One valine in the target does double duty: its backbone hydrogen-bonds to a strand of the starting binder while a binder phenylalanine rests against it. The target is a DUF2797 domain-containing protein from Halobacteriales, possibly just one domain of it, and the binder is an 80-residue miniprotein. All structures and binding effects here are computed, and none has been measured.

Target: MDCYQEHAVYLAAFAPATFKVGVTRLERLDARWREQGADRAAHLHSVSNGRLAREIEAEIAADVGDSVRVPTKVEGLARPVDDDAWRSLLAAFDPVRTADLDYGLDLDARPVADTLAAGSVRGLKGRVLVLERAATTYAVDLRDLVGYEVTTGRSERDLQSSLGAFS

Starting design: MEKVKPFPVKAYLEIKYDEDDDELYLYLYVPKDEDKEDAKEALEQLAEAIKEQLPDYDVEIKDLEEEGDFVFVLILRRKQ

Backbone model:
């Protein structure tokens, strides 16, 4: 039997009230929610193949959307989830289960979006690493550590820092 | 409610790129007064997140076994 082809259709919420629908292999559902940095999630359907799952996703995405950009996720990092909006969305479905995810950040203010090379670690939420330096918090997108332009520029900064350490 | 493990220790992160080997080095410094088992948990949490978010990279983990603060390094190498 093709159990590796079984897929889940899910909803994810990002504080305060940005929602998306997604599809992933059923065995990866909880990991997908964590790697997305979801604050709330709901397992809507389990289906036997990816084509059917994508068809269901597309129908829901007409109203909800199927992606959330990292700047939008960062904008909500210090904000509470609008649970009334989340419950209103869920009322249209009969989820298999729901989840609330707490990443332990407890931020008072929105972090500055920046690529900081060093800092005290506040925590990690999906793709976003939160660092602190000089009483300011910074949101670092992990994908930016190894992006084409960022990776190319980092060698110059690291070399200068290393040369300074030898003086 | 499902708790994602919070980052359990105070830690300082430093990122360096080795152009010669095309490797990214993430140094995690954890104060000596933290519990070493909690520091290992923080290291595993960071390594897991990197593996999930950067699937094109392998992650090697080393404990540098310094006498003072705990120092770990995660070495990211592009998969072959």
């Amino acid at each position: 039997m093709d159990c590796y082809q079984e897929h889940a259709v899910y909803l994810a919420a990002f504080a305060p009230a940005t929602f998306k629908v997604g599809v992933t292999r059923l065995e990866r559902l909880d990991a997908r929610w964590r790697e997305q940095g979801a604050d709330r999630a709901a397992h809507l359907h389990s289906v036997s193949n990816g084509r059917l799952a994508r068809e269901i996703e597309a129908e829901i995405a007409a109203d909800v959307g199927d992606s959330v950009r990292v700047p939008t996720k960062v904008e909500g990092l210090a904000r509470p989830v609008d649970d009334d909006a989340w419950r209103s969305l869920l009322a249209a479905f009969d989820p298999v289960r729901t989840a609330d995810l707490d990443y332990g950040l407890d931020l008072d203010a929105r972090p500055v979006a920046d690529t900081l090379a060093a800092g005290s670690v506040r925590g990690l939420k999906g793709r976003v690493l939160v660092l602190e330096r000089a009483a300011t918090t910074y949101a670092v997108d992990l994908r930016d550590l190894v992006g084409y332009e960022v990776t190319t520029g980092r060698s110059e900064r690291d070399l200068q820092s290393s040369l300074g350490a030898f003086s | 409610m499902e708790k994602v493990k919070p980052f359990p220790v105070k830690a300082y992160l430093e990122i360096k790129y080795d152009e010669d080997d095309d490797e990214l080095y993430l140094y995690l410094y954890v104060p000596k007064d933290e519990d070493k088992e909690d520091a290992k948990e923080a290291l595993e949490q960071l390594a897991e997140a990197i593996k999930e978010q950067l699937p094109d990279y392998d992650v090697e983990i080393k404990d540098l076994e310094e006498e003072g603060d705990f120092v770990f390094v995660l070495i990211l190498r592009r998969k072959q």

The binder's first strand pairs with the target's Asp100 and Asp102, and its second with Ala117, Gly119 and Val121. Its helix and the following loop lie against the target's Leu124, Leu142 and Val146. Each trial is compared with the incumbent, the best design so far.

## Trial 1: Positions 1, 12 and 49

In the presence of Met1Gly/Tyr12Glu/Ala49Glu, predicted binding is greatly diminished. In the incumbent, Met1 touches the target's Asp100, Tyr12 lies along Ala118 to Ser120, and helical Ala49 meets Leu124. The variant cannot be placed reliably. A charge beside Leu124 could be costly, but the three mutations cannot be separated.

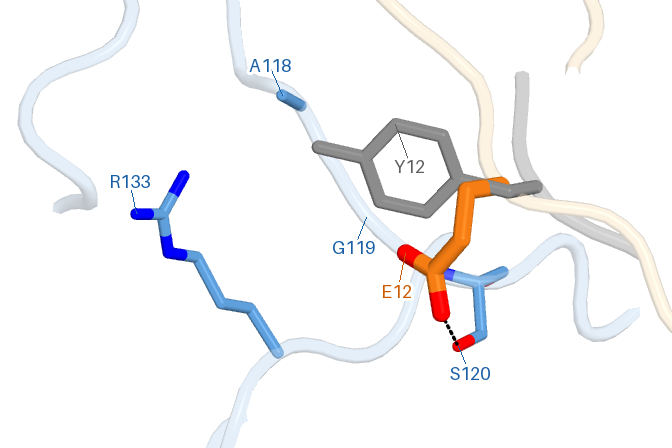
Tyr12Glu near the target's Ala118, Gly119 and Ser120, with the old side chain gray, the new one orange and target residues blue. Here and below, any dashes link polar atoms that lie close in one sampled model; the text counts only contacts that most of the models share.

## Trial 2: Positions 3, 46 and 49

The predicted outcome of Lys3Arg/Leu46Met/Ala49Pro is a loss of binding. Arg3 keeps the salt bridge to the target's Asp102, and Met46 engages Leu124 more fully than leucine does. Pro49 leaves Leu124 for Gly126 and Arg127, while the binder's Gln53 loses its hold on Leu142. Proline lacks an amide hydrogen and may distort the helix.

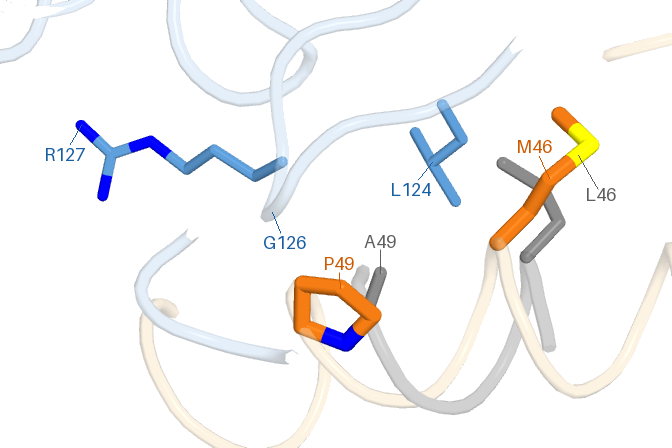
Ala49Pro and Leu46Met near the target's Leu124, Gly126 and Arg127, with the old binder laid onto the new pose.

## Trial 3: Positions 2, 15 and 16

Glu2Arg/Ile15Leu/Lys16Arg, when placed in the incumbent, shifts predicted binding sharply downward. Glu2 sits near the target's like-charged Asp30, so arginine looks reasonable there. However, Glu2 and Ile15 both take part in strand pairing, whereas Lys16 has no steady partner. No dependable complex emerges, and the old contacts do not say why.

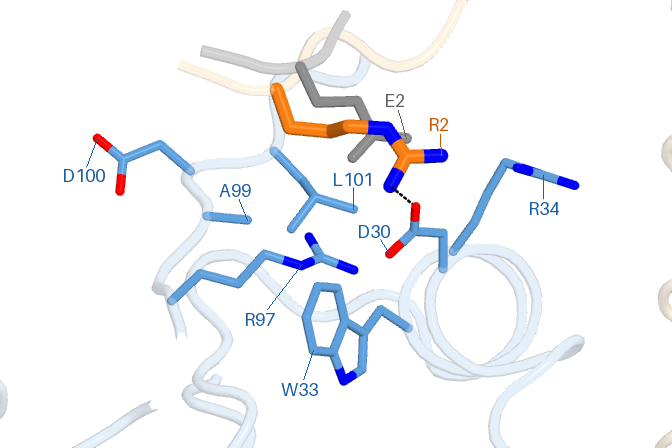
Glu2Arg near the target's Asp30, Arg34 and Asp100.

## Trial 4: Positions 3 and 13

Against the target, the Lys3Tyr/Leu13Met variant is predicted to perform worse than the incumbent. Tyr3 still touches the target's Asp102 but cannot form the salt bridge. Met13 keeps its backbone bond to Gly119 while exchanging Leu131 for Val121 and Leu129. Either the lost charge pair or the altered packing could be responsible.

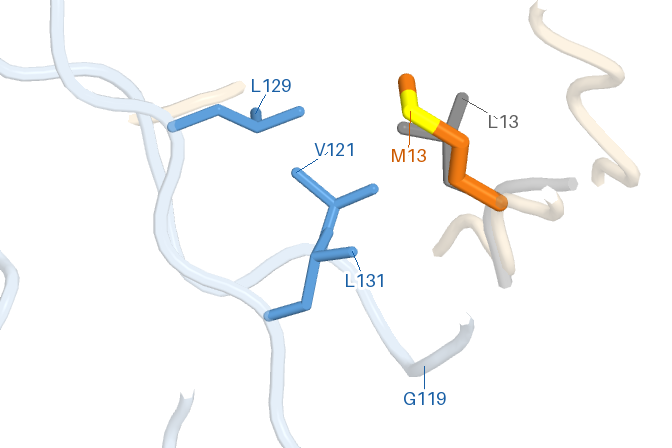
Leu13Met among the target's Gly119, Val121, Leu129 and Leu131.

## Trial 5: Positions 7 and 14

In the presence of Phe7Ile/Glu14Met, modelled binding appears much weaker. The incumbent's Phe7 reaches from a loop to the target's Val121, and Glu14, on the second strand, touches Ala118. The variant's position is uncertain. A shorter, branched isoleucine may be a poor substitute for the ring.

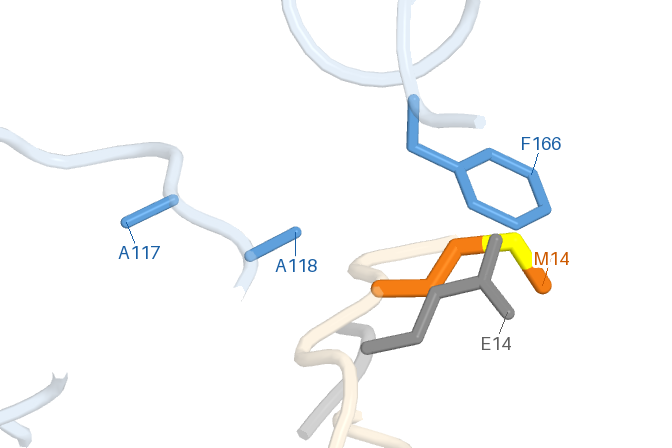
Glu14Met near the target's Ala117, Ala118 and Phe166.

## Trial 6: Positions 11, 13 and 17

The computed outcome of Ala11Phe/Leu13Lys/Tyr17Glu is a large loss of binding. Ala11 and Leu13 pair with the target's Val121 and Gly119, and Leu13 also meets Leu131; Tyr17 has no lasting contact. The variant finds no convincing placement, plausibly because it brings bulk and charge to a close, nonpolar seam.

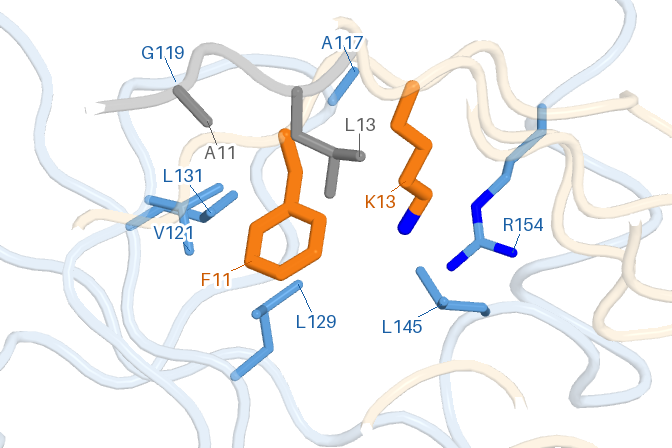
Leu13Lys and Ala11Phe near the target's Gly119, Val121 and Leu131, with the variant laid onto the earlier design's pose.

## Trial 7: Positions 13, 14 and 17

Leu13Asn/Glu14Tyr/Tyr17Gln, introduced into the incumbent, shifts predicted binding strongly for the worse. Again no trustworthy complex forms. Glu14's contact with the target's Ala118 is at stake, as is Leu13's with Leu131. With lysine, methionine and now asparagine all appearing in poorer variants, I suspect position 13 needs leucine's nonpolar shape, though it never changes alone.

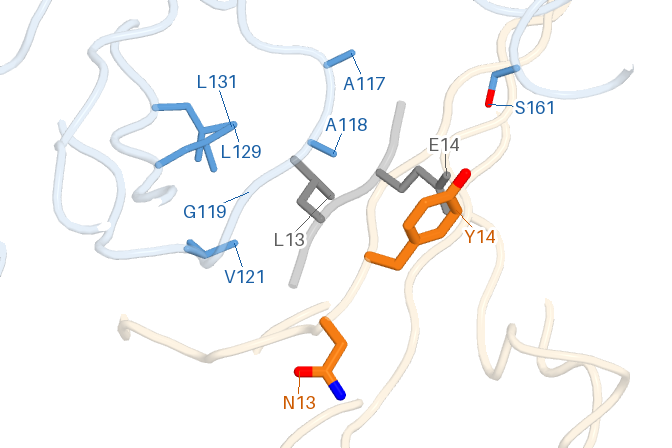
Leu13Asn and Glu14Tyr near the target's Ala118, Gly119 and Leu131, with the variant laid onto the earlier design's pose.

## Trial 8: Positions 1 and 19

Against the target, the Met1Phe/Glu19Asp variant is expected to perform on par with the incumbent. Phe1 leans on the target's Asp100 just as methionine does, and neither acid at loop position 19 makes a steady contact. The starting design stays.

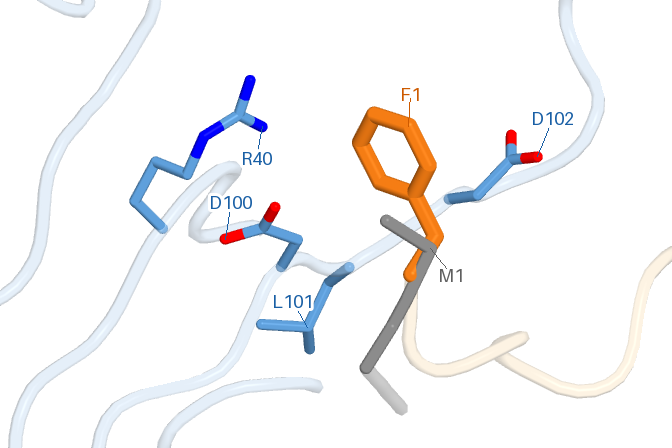
Met1Phe beside the target's Asp100, Leu101 and Asp102.

## Trial 9: Positions 11 and 54

In the presence of Ala11Lys/Leu54Tyr, predicted binding falls steeply. Ala11 pairs with the target's Val121, and Leu54, just beyond the binder's helix, nestles against Arg143 and Val146. Both replacements are larger and may crowd these sites, but the variant's placement is too uncertain to tell.

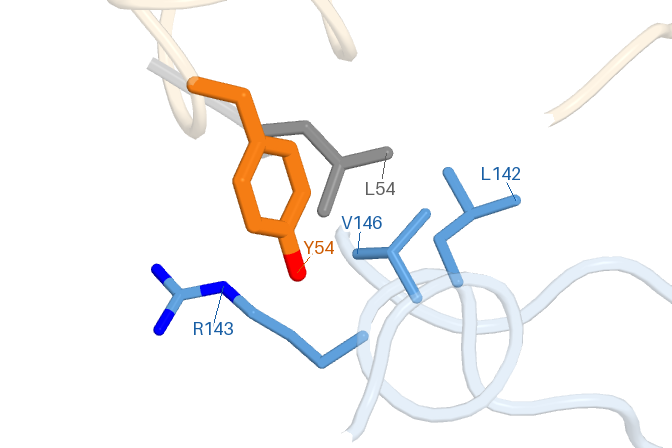
Leu54Tyr near the target's Leu142, Arg143 and Val146, with the variant laid onto the earlier design's pose.

## Trial 10: Positions 4, 15 and 54

The predicted outcome of Val4Asn/Ile15Gln/Leu54Asn is a gain in binding. Asn4 gives up valine's contacts with the target's Arg34, Leu101 and Tyr103, and hydrogen-bonds to the Asp102 backbone. Gln15 bonds to the Ala117 backbone and touches Leu116, where isoleucine pairs with and rests on Ala117. Asn54 keeps Val146 and adds a bond to the Leu142 backbone.

Side-chain amides suit exposed backbone groups, which may explain the gain, although the binder also shifts, bringing its Leu13 onto Val121. All three mutations carry forward.

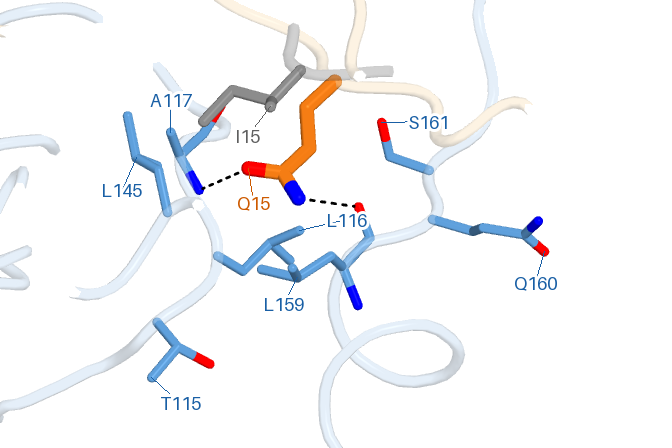
Ile15Gln near the target's Thr115, Leu116 and Ala117.

## Trial 11: Positions 4, 11 and 29

Asn4Asp/Ala11Leu/Tyr29Asn, when placed in the incumbent, moves predicted binding far in the unfavorable direction. Asp4 loses the bond to the target's Asp102, perhaps because it cannot donate as asparagine does and faces a like charge. Asn29, on the third strand, loses tyrosine's contact with Phe166. Leu11 keeps alanine's contacts with Val121, but the binder moves and its Leu13 leaves Leu131.

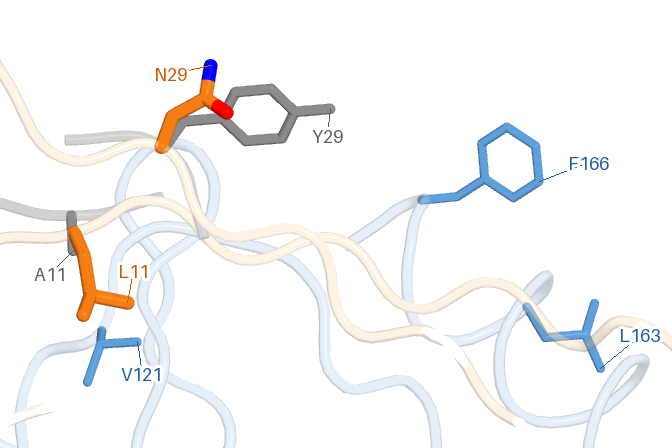
Ala11Leu and Tyr29Asn near the target's Val121, Leu163 and Phe166.

## Trial 12: Positions 5, 6 and 12

Against the target, the Lys5Tyr/Pro6Lys/Tyr12Glu variant is predicted to outperform the incumbent. Lys5 has no steady partner, but Tyr5 settles against the target's Arg34, Leu101 and Tyr103, the patch Val4 once occupied, and pairs with the Asp102 backbone. A ring suits these nonpolar surfaces and the arginine's flat face. Lys6 touches Gly104 as proline does, and Glu12 adds hydrogen bonds to Ser120.

The binder shifts, and its Lys3 forms a salt bridge with Asp30. Tyr12Glu is evidently tolerable here, despite its presence in trial 1. All three mutations join the incumbent.

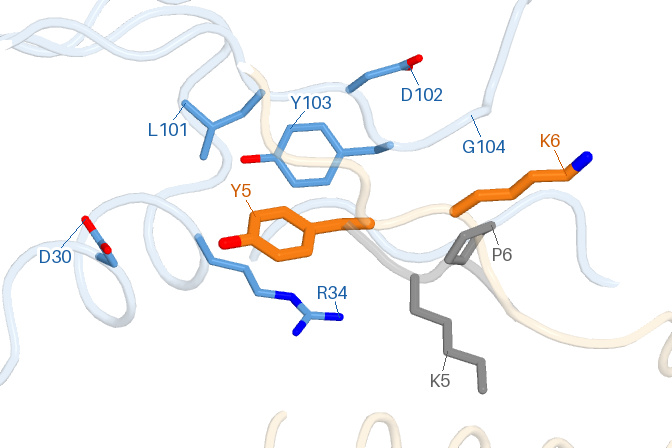
Lys5Tyr and Pro6Lys near the target's Arg34, Leu101, Tyr103 and Gly104.

## Trial 13: Positions 6 and 7

In the presence of Lys6Arg/Phe7Ile, computed binding is severely diminished. These loop residues meet the target's Gly104 and Val121 in the incumbent, and the variant has no reliable fit. Lysine to arginine is conservative, and Phe7Ile also features in trial 5, so suspicion falls on the missing ring.

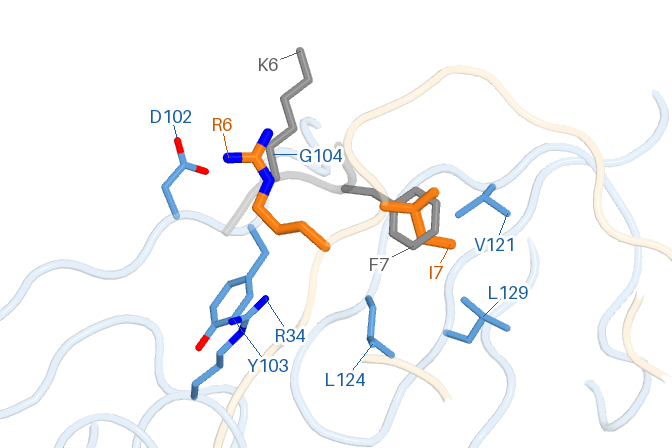
Lys6Arg and Phe7Ile near the target's Gly104, Val121 and Leu124, with the variant laid onto the earlier design's pose.

## Trial 14: Positions 7 and 52

The modelled outcome of Phe7Trp/Glu52Leu is improved binding. Tryptophan keeps the target's Val121 and extends to Gly123 and Leu124. On the helix, Leu52 rests against the target's Glu35, where glutamate sets one negative charge near another. The binder's Leu46 also gains Leu124 and Leu142. Broader packing and relieved repulsion could both contribute, and both mutations are kept.

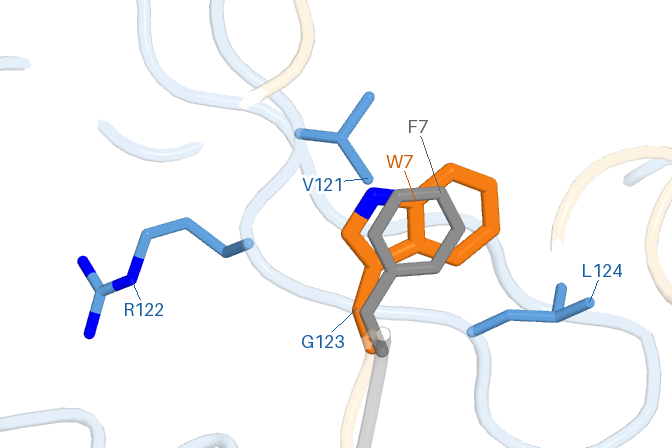
Phe7Trp along the target's Val121, Arg122, Gly123 and Leu124.

## Trial 15: Positions 4, 5 and 7

Asn4Ile/Tyr5Lys/Trp7Phe, placed in the incumbent, shifts predicted binding unfavorably. Asn4 by now only grazes the target's Asp102, and Ile4 takes over the Arg34, Leu101 and Tyr103 patch while Lys5 disengages. Phe7 retreats to Val121. The binder's Met1 loses its backbone pairing, and Lys3 its salt bridge. Filling the patch from position 4 apparently does not make up for these losses.

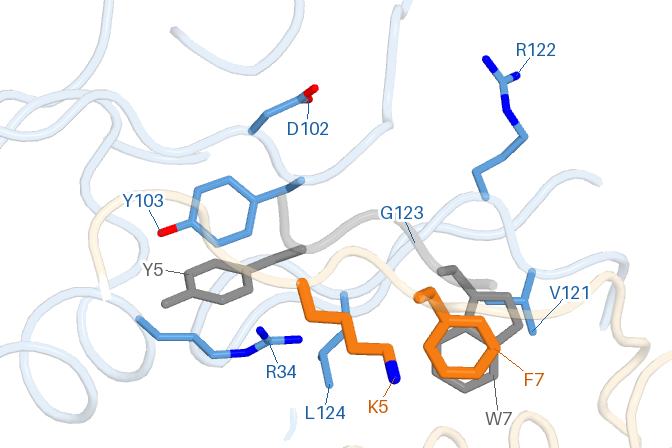
Trp7Phe and Tyr5Lys near the target's Arg34, Tyr103, Val121 and Leu124.

## What the target wants

The best design comes from trial 14 and carries Val4Asn/Lys5Tyr/Pro6Lys/Phe7Trp/Tyr12Glu/Ile15Gln/Glu52Leu/Leu54Asn. Its interface is modelled with confidence, and its predicted binding is far better than the starting design's.

Final design: MEKNYKWPVKAELEQKYDEDDDELYLYLYVPKDEDKEDAKEALEQLAEAIKLQNPDYDVEIKDLEEEGDFVFVLILRRKQ

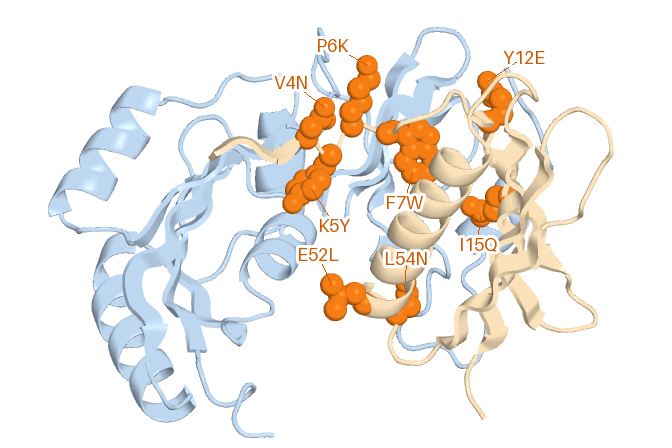
The final complex, with the target pale blue, the binder pale orange and side chains that differ from the start as orange spheres.

The predictions favor a binder that pairs with two stretches of target backbone, Thr98 to Asp102 and Gly119 to Val121, with aromatic anchors between its paired strands. Tyrosine at binder position 5 covers the target's Arg34, Leu101 and Tyr103, and tryptophan at 7 spans Val121 to Leu124. Alanine at 11 and leucine at 13 fit the nonpolar seam, while the helix's Leu46 and Ile50 cover the target's leucines around Leu142.

At the margins, the favored design has lysine at 3 for the target's Asp30, glutamate at 12 for Ser120, amides at 15 and 54 for exposed backbone, and an uncharged residue at 52 beside Glu35. The predictions argue against isoleucine at 7, bulk at 11, polar residues at 13, an acid at 4, and proline or glutamate at 49. Since mutations always come in groups, each of these preferences remains an inference.